Redesigning a minibinder for a bacterial aspartic protease family protein

The target, a retroviral-like aspartic protease family protein from the Klebsiella/Raoultella group, possibly a single domain of it: MSQTITIHFIKNDKTLTNKPEPGTRPVIKVTINPSSGDDHCISINEKKKSVFALVDTGADDFYVDEELVNELGLPLKTGVKSTRLISGVTETESTQHNAIMKIDDINKSFGVSLTKIKTSSFGFHYQVILGMSLIRLGKLTMDSVNNIYTLILPDEI

The starting design, a 67-residue minibinder: LFITFPLNPDFDHSVLEADGIEARARGGRLYVSDNLELERTYSVRVRARRGDEVIDYTIRIRRDRNN

In silico complex, binder last:
């Protein structure tokens, strides 16, 4: 059994369209909670925010906007300093932060580590990036012939 | 409804016992019910196996009140 997530395309004016247009970005809506969890002790904070997440096959993993990290106080993942390449070719030093991420279209919540980046300060209207670590678990469809833009995830991921 | 957490991908995991919650391990992830009471600590006992190596340990899970 699987669950289907509809991908929308966000315009520069923050409105959504159901098909890709020049300058739009493929997004889904997610909800982020702070979570700390070291040494087999997981704590989930009730503070949360719903934001758009970029669906990005050119990204390896999960990334989160610095402003969202600061707003929610996302806990630093201890003992790890990571350099992440958003496109796989550029290296920068950054930190990782623990969170619970819920995909709003389906009732799935994930404990995730998110690498801090800058998105909103550059004018982007998404604050999370969902890379191949999620996308490879399901079926991504970007079919402009049939107008189908979905991510399908199995129930057991 | 479940919340999932990554487990160490080098091991195969199973849940031995879960106190007060529904929990299972599959595909390198721990699944726990998301209807956790605020300020209550739950315990999930887990077995991790890699070849001949077997490690049993406890994962404690807590939902904290914000602010």
């Amino acid at each position: 059994m699987s669950q289907t997530i509809t991908i929308h395309f966000i315009k520069n004016d923050k409105t959504l369209t159901n098909k890709p247009e020049p300058g739009t970005r493929p997004v889904i809506k997610v909800t982020i909670n702070p979570s700390s969890g070291d040494d087999h002790c997981i704590s989930i904070n009730e503070k949360k925010k719903s934001v758009f997440a970029l669906v990005d096959t050119g990204a390896d993993d999960f990334y989160v906007d610095e402003e969202l990290v600061n707003e929610l106080g996302l806990p630093l993942k201890t003992g790890v300093k990571s350099t992440r390449l958003i496109s796989g070719v550029t290296e920068t030093e950054s930190t990782q932060h623990n969170a619970i991420m819920k995909i709003d279209d389906i009732n799935k919540s994930f404990g995730v580590s998110l690498t801090k980046i800058k998105t909103s300060s550059f004018g982007f209207h998404y604050q999370v990036i969902l890379g191949m670590s999620l996308i490879r678990l399901g079926k991504l469809t970007m079919d402009s012939v049939n107008n189908i833009y979905t991510l399908i995830l199995p129930d057991e991921i | 409804l479940f919340i999932t957490f990554p487990l160490n991908p080098d091991f195969d995991h199973s849940v031995l016992e879960a106190d007060g919650i529904e929990a299972r391990a599959r595909g390198g992830r721990l699944y726990v019910s998301d209807n956790l009471e605020l300020e209550r600590t739950y315990s999930v006992r887990v077995r991790a196996r890699r070849g001949d190596e077997v490690i049993d340990y406890t994962i404690r899970i807590r939902r904290d009140r914000n602010n």

The site on the target comprised a strand from C41 to N45, flanked by D39, H40, E46 and K47, along with I100, the stretch from N107 to G111, and the tail from D155 to I157. All structures and outcomes here were computed, not measured in a laboratory. Changes always refer to binder residues, and each round was compared with the working design, the best one up to that point.

Round 1 tried R62→Q in the binder's sixth strand. The starting design had no reliable placement on the target, so R62 had no known partner. The variant was inferior by the score. It could not be placed reliably either, leaving no contacts to interpret.

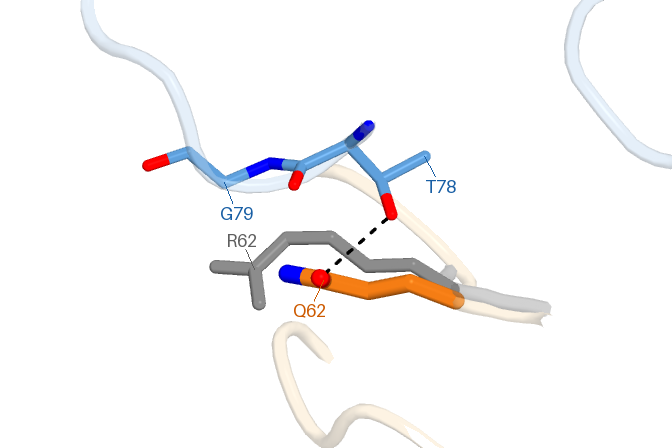
R62→Q near target T78 and G79, with the old binder laid onto the new pose, the old side chain gray, the new one orange and target residues blue. Throughout, dashed lines are the polar contacts of just the one model drawn; the text goes by what most predictions agree on, which may be fewer bonds.

Round 2 made N66→A in the binder's C-terminal loop, also without known contacts. This was predicted to strengthen binding and became the working design. The complex now had a credible arrangement, with A66 against target E46 and K47. A small nonpolar group may suit the hydrocarbon stems of those charged side chains.

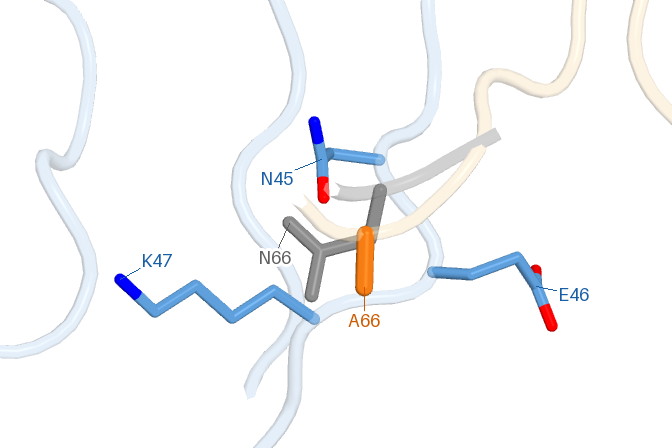
N66→A beside target N45, E46 and K47.

Round 3 tested R60→Y, where the binder's backbone hydrogen-bonded to that of target H40 and I42. The change was predicted to be harmless, without benefit, and was not kept. Tyrosine preserved the pairing and added contact with target C41, while binder T4 lost a hydrogen bond to target I157. Backbone pairing probably mattered more here than the side chain.

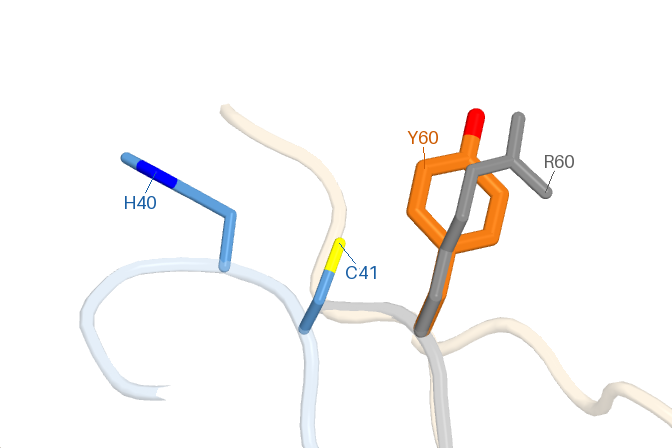
R60→Y with target H40 and C41.

Round 4 combined I21→V, in a loop with no lasting target contact, and A66→S, beside target E46 and K47. The pair was predicted to weaken binding. Serine touched the same residues and valine stayed clear of the target. The hydroxyl may have been a poorer fit, but neither change could be singled out.

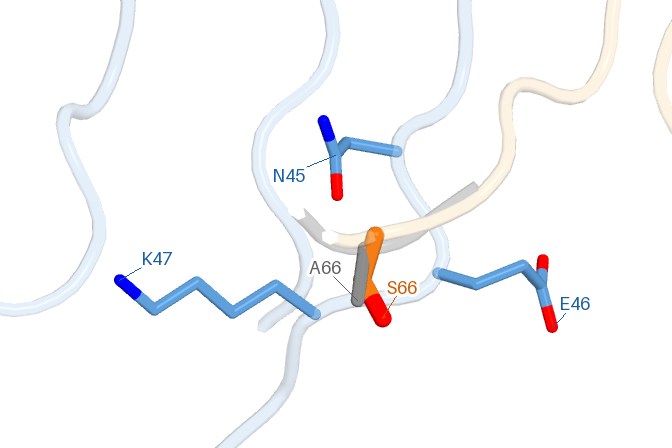
A66→S beside target N45, E46 and K47.

Round 5 tried A66→K alone, again replacing the methyl group against target E46 and K47. It was predicted to be harmful, and the binder lost its reliable placement. Lysine may have been too long, or repelled by target K47.

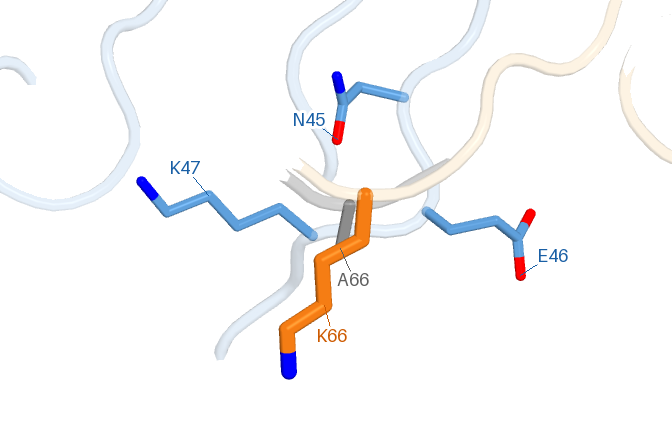
A66→K near target N45, E46 and K47.

Round 6 made D64→N. The aspartate hydrogen-bonded to target S43, and its backbone paired with I44 and E46. The variant was level by the score and was set aside. Asparagine kept these bonds, suggesting that the charge was dispensable, and binder R29 gained a hydrogen bond to the backbone of target G111.

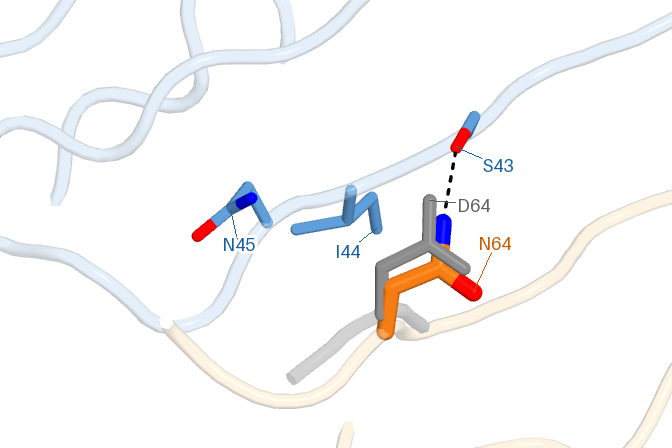
D64→N with target S43, I44 and N45.

In round 7, R63→L replaced an arginine that lay against target E46 and formed a salt bridge with it. The result was superior by the score and was carried forward. Leucine touched both I44 and E46, and binder A66 gained a backbone hydrogen bond to E46. Covering the hydrophobic I44 was probably worth more than the salt bridge, since exposed charge pairs must compete with water.

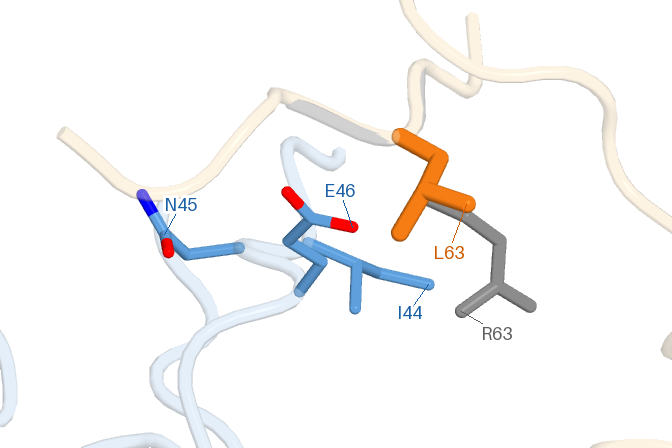
R63→L with target I44, N45 and E46.

Round 8 tested L1→F at the binder's N-terminus, which rested on target N107. Predicted binding was about the same, so leucine stayed. The ring only grazed N107, suggesting that this contact contributed little.

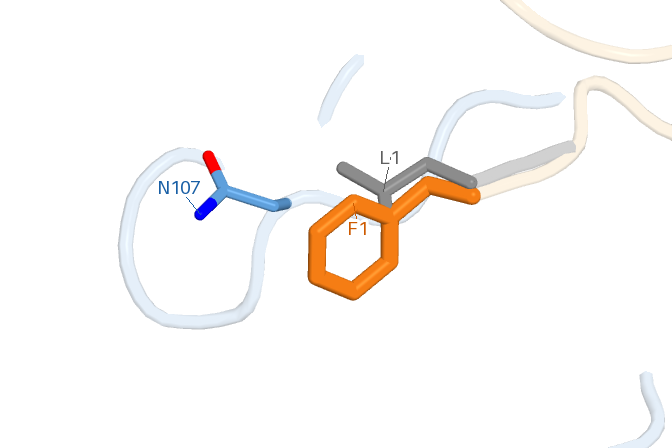
L1→F near target N107.

Round 9 paired Y31→D with R65→L. The tyrosine brushed target E156 and I157, and the arginine brushed N45 and E46. Together the changes were predicted to be neutral and were not kept. D31 had no lasting contact, L65 made a backbone hydrogen bond to target N45, and binder R29 bonded to the backbone of target E156. Small losses and gains may have cancelled.

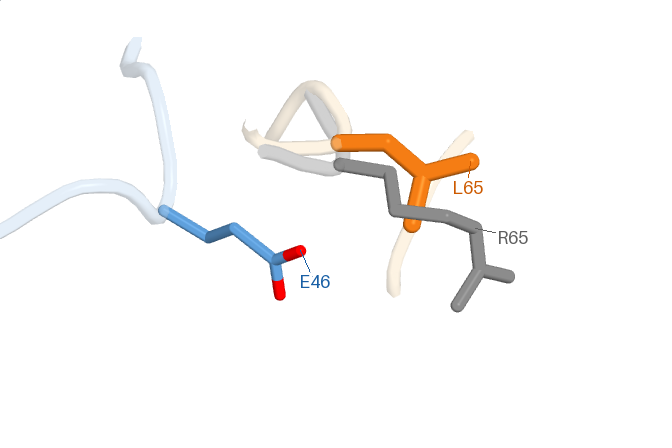
R65→L near target E46.

Round 10 made R29→F in the fourth strand, where arginine lay against target I157 and hydrogen-bonded to its backbone. The change was predicted to be helpful and joined the working design. F29 itself had no steady partner, but binder T4 now touched target F110, and binder Y31 rested on target E156 and bonded to its backbone. The benefit seemed indirect, perhaps from letting the target's tail settle differently.

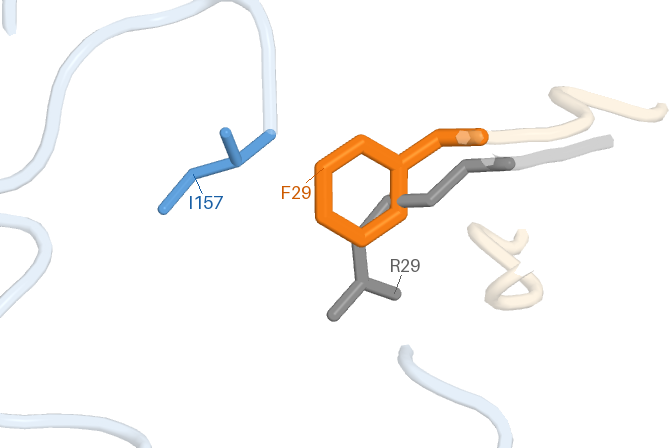
R29→F near target I157.

Round 11 combined T4→I and R24→Y. T4, in the first strand, paired with the backbone of target S109 and G111, touched F110 and hydrogen-bonded to I157, while R24 had no lasting contact. The pair was predicted to strengthen binding, and both were kept. I4 retained the pairing, gave up the I157 bond and lay against K108 and F110, plausibly a good setting for a hydrophobic side chain. Y24 hydrogen-bonded to target E156.

Around the target's tail, binder R26 now touched E156 and F29 touched I157. Binder Y31 stopped resting on I157 and moved its hydrogen bond from the backbone of E156 to that of I157. The credit could not be divided between the two changes.

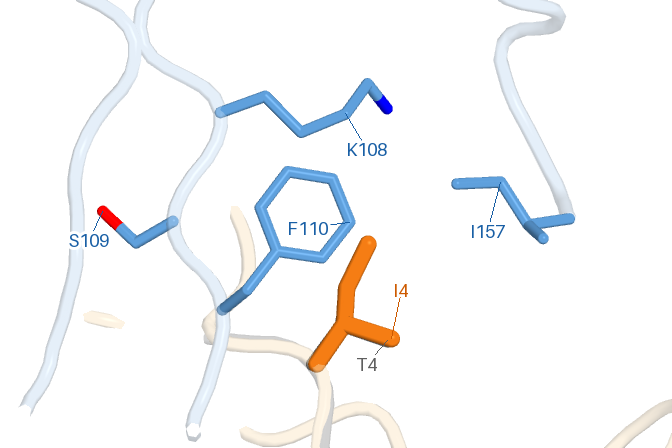
T4→I with target K108, S109, F110 and I157.

Round 12 brought I4→Q, R62→L and A66→E. I4 lay against target K108 and F110, R62 paired with the backbone of I42 and I44, and A66 sat against E46 and K47. This variant was far inferior by the score. The backbone bonds survived, and Q4 hydrogen-bonded to K108 and I157, but binder Y24 lost its bond to E156 and Y31 lost contacts with E156 and I157. A polar residue against F110, or a negative charge beside E46, might have been costly, though no change was isolated.

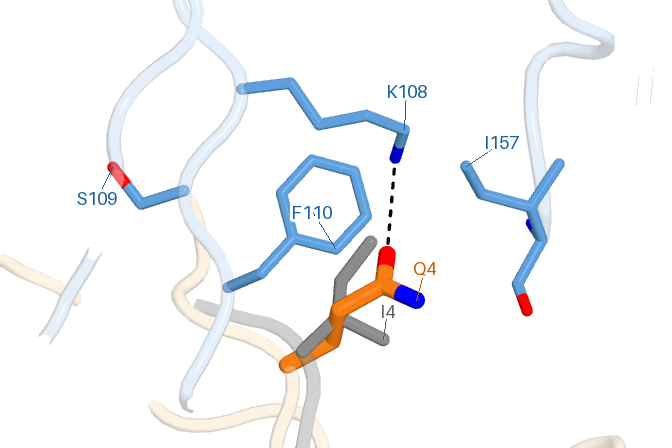
I4→Q with target K108, S109, F110 and I157.

Round 13 revisited D64→N, with the aspartate still bonded to target S43, I44 and E46. It was predicted to be harmless but no improvement, and aspartate stayed. The similarly shaped amide again made the same bonds.

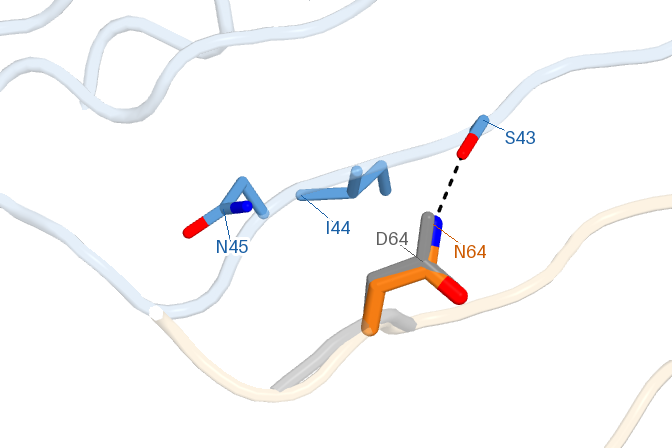
D64→N beside target S43, I44 and N45.

Round 14 tried L38→M, in a loop resting on target E46, with R65→Y, where arginine skimmed N45 and E46. The combination was predicted to be harmful. M38 still touched E46 and Y65 made a backbone hydrogen bond to N45, but binder Y31 no longer rested on target E156. That loss may have contributed, though its cause was unclear.

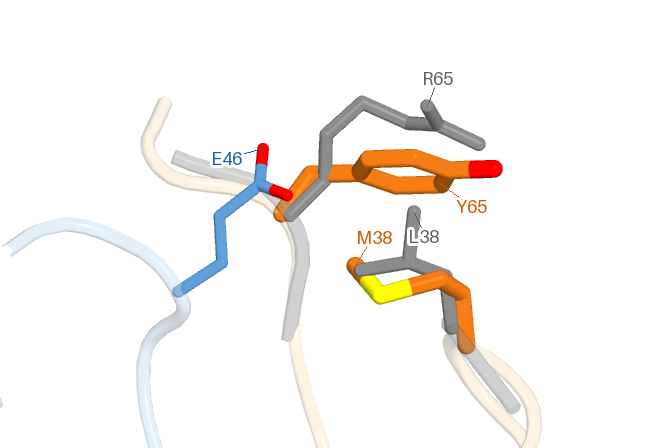
R65→Y and L38→M near target E46.

Round 15 grouped L1→G, I21→V and D64→N. L1 rested on target N107, I21 had no lasting contact, and D64 bonded to S43, I44 and E46. The variant was superior by the score, and all three changes were carried forward. G1 hardly reached N107, V21 stayed clear and N64 kept its bonds, while binder F2 gained backbone pairing with target S109. A flexible glycine may have let the first strand pair further. D64→N alone had been neutral, but the separate effects of the other two were unknown.

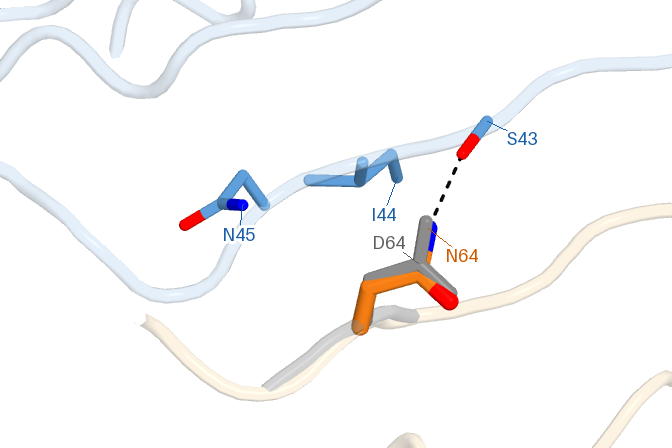
D64→N alongside target S43, I44 and N45.

Round 16 tested R65→N, at the arginine lightly touching target N45 and E46. Predicted binding was essentially unchanged, and arginine stayed. Asparagine made the same backbone bond to N45 as leucine and tyrosine had, a bond that never came with an improvement.

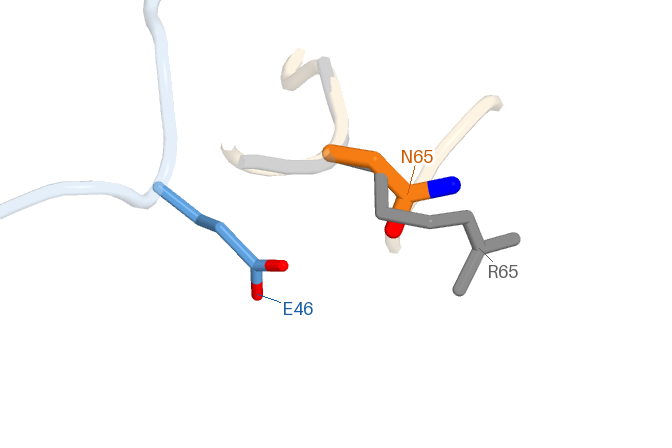
R65→N near target E46.

Round 17 made E17→K in the second strand, which had no steady target contact at that position. The charge reversal was predicted to be neutral and was not kept. Lysine found no partner either, probably being too far away to matter.

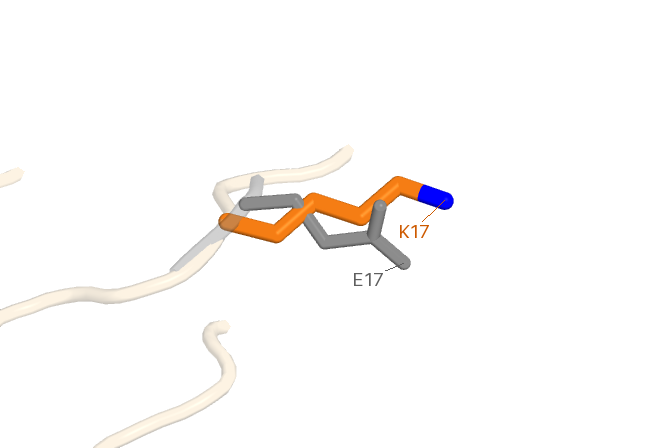
E17→K, with no target residue close enough to draw.

Round 18 combined R26→L, Y57→R and L63→K. R26 formed a salt bridge with target E156, Y57 lay against H40, and L63 covered I44 and E46. The set was predicted to weaken binding. L26 only grazed E156, R57 left H40 and brushed D39, and K63 kept leucine's partners. Binder R65 gained a backbone bond to N45, while Y31 stopped resting on E156. The lost salt bridge, the lost ring contact and a charge beside I44 were all plausible causes.

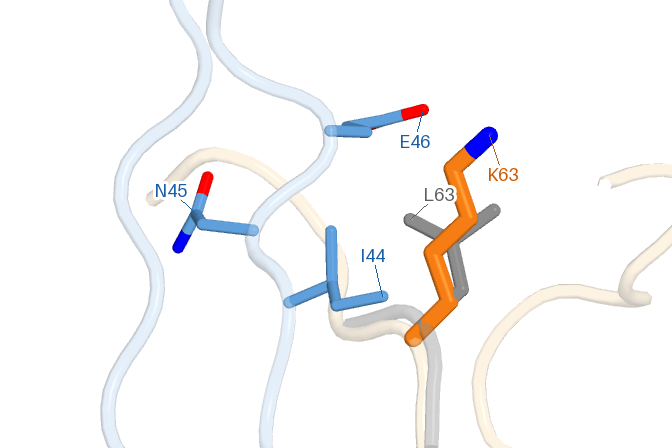
L63→K with target I44, N45 and E46.

Round 19 tried N35→D at a loop position with no lasting target contact. It was level by the score and was set aside. Aspartate also stayed clear of the target, which likely explained the indifference.

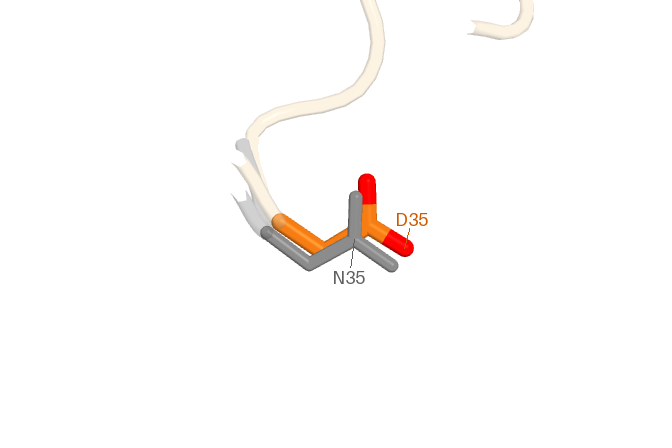
N35→D, with no target residue near enough to show.

The best design was the one from round 15, carrying L1→G, T4→I, I21→V, R24→Y, R29→F, R63→L, D64→N and N66→A. It was far superior to the start by the score, with a confidently predicted interface.

Its sequence: GFIIFPLNPDFDHSVLEADGVEAYARGGFLYVSDNLELERTYSVRVRARRGDEVIDYTIRIRLNRAN

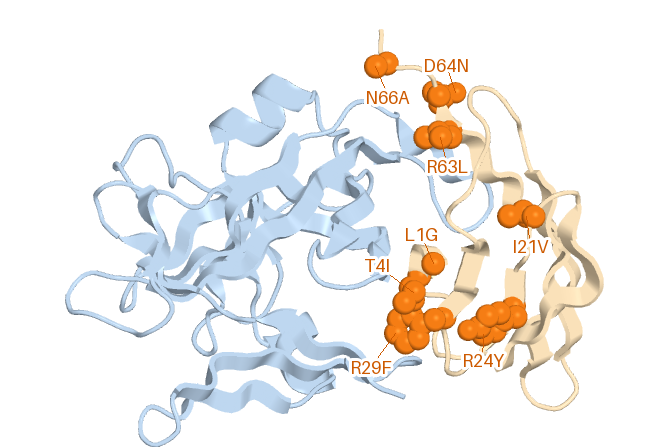
The final complex, with the target pale blue, the binder pale orange and side chains that differ from the start as orange spheres.

The predictions favored a binder that paired backbones with two target strands. Binder positions 60, 62 and 64 ran along target H40 to E46, while positions 2 and 4 paired with S109 and G111. Hydrophobic side chains accompanied this pairing: binder I3 and F5 on target I100, F5, I59 and I61 on I42, I4 on F110, and L63 on I44, with Y57 against H40. Position 64 accepted aspartate or asparagine for its bond to S43, and alanine was the best residue tried at 66. At the target's tail, the favored design offered Y24 and the positive R26 to E156, and the aromatic F29 and Y31 around I157.

The predictions argued against lysine at 66 and favored leucine over arginine at 63. Less certainly, because other changes came along, they argued against serine or glutamate at 66, glutamine at 4, and giving up R26 or Y57. Charge changes away from the interface offered no predicted gain.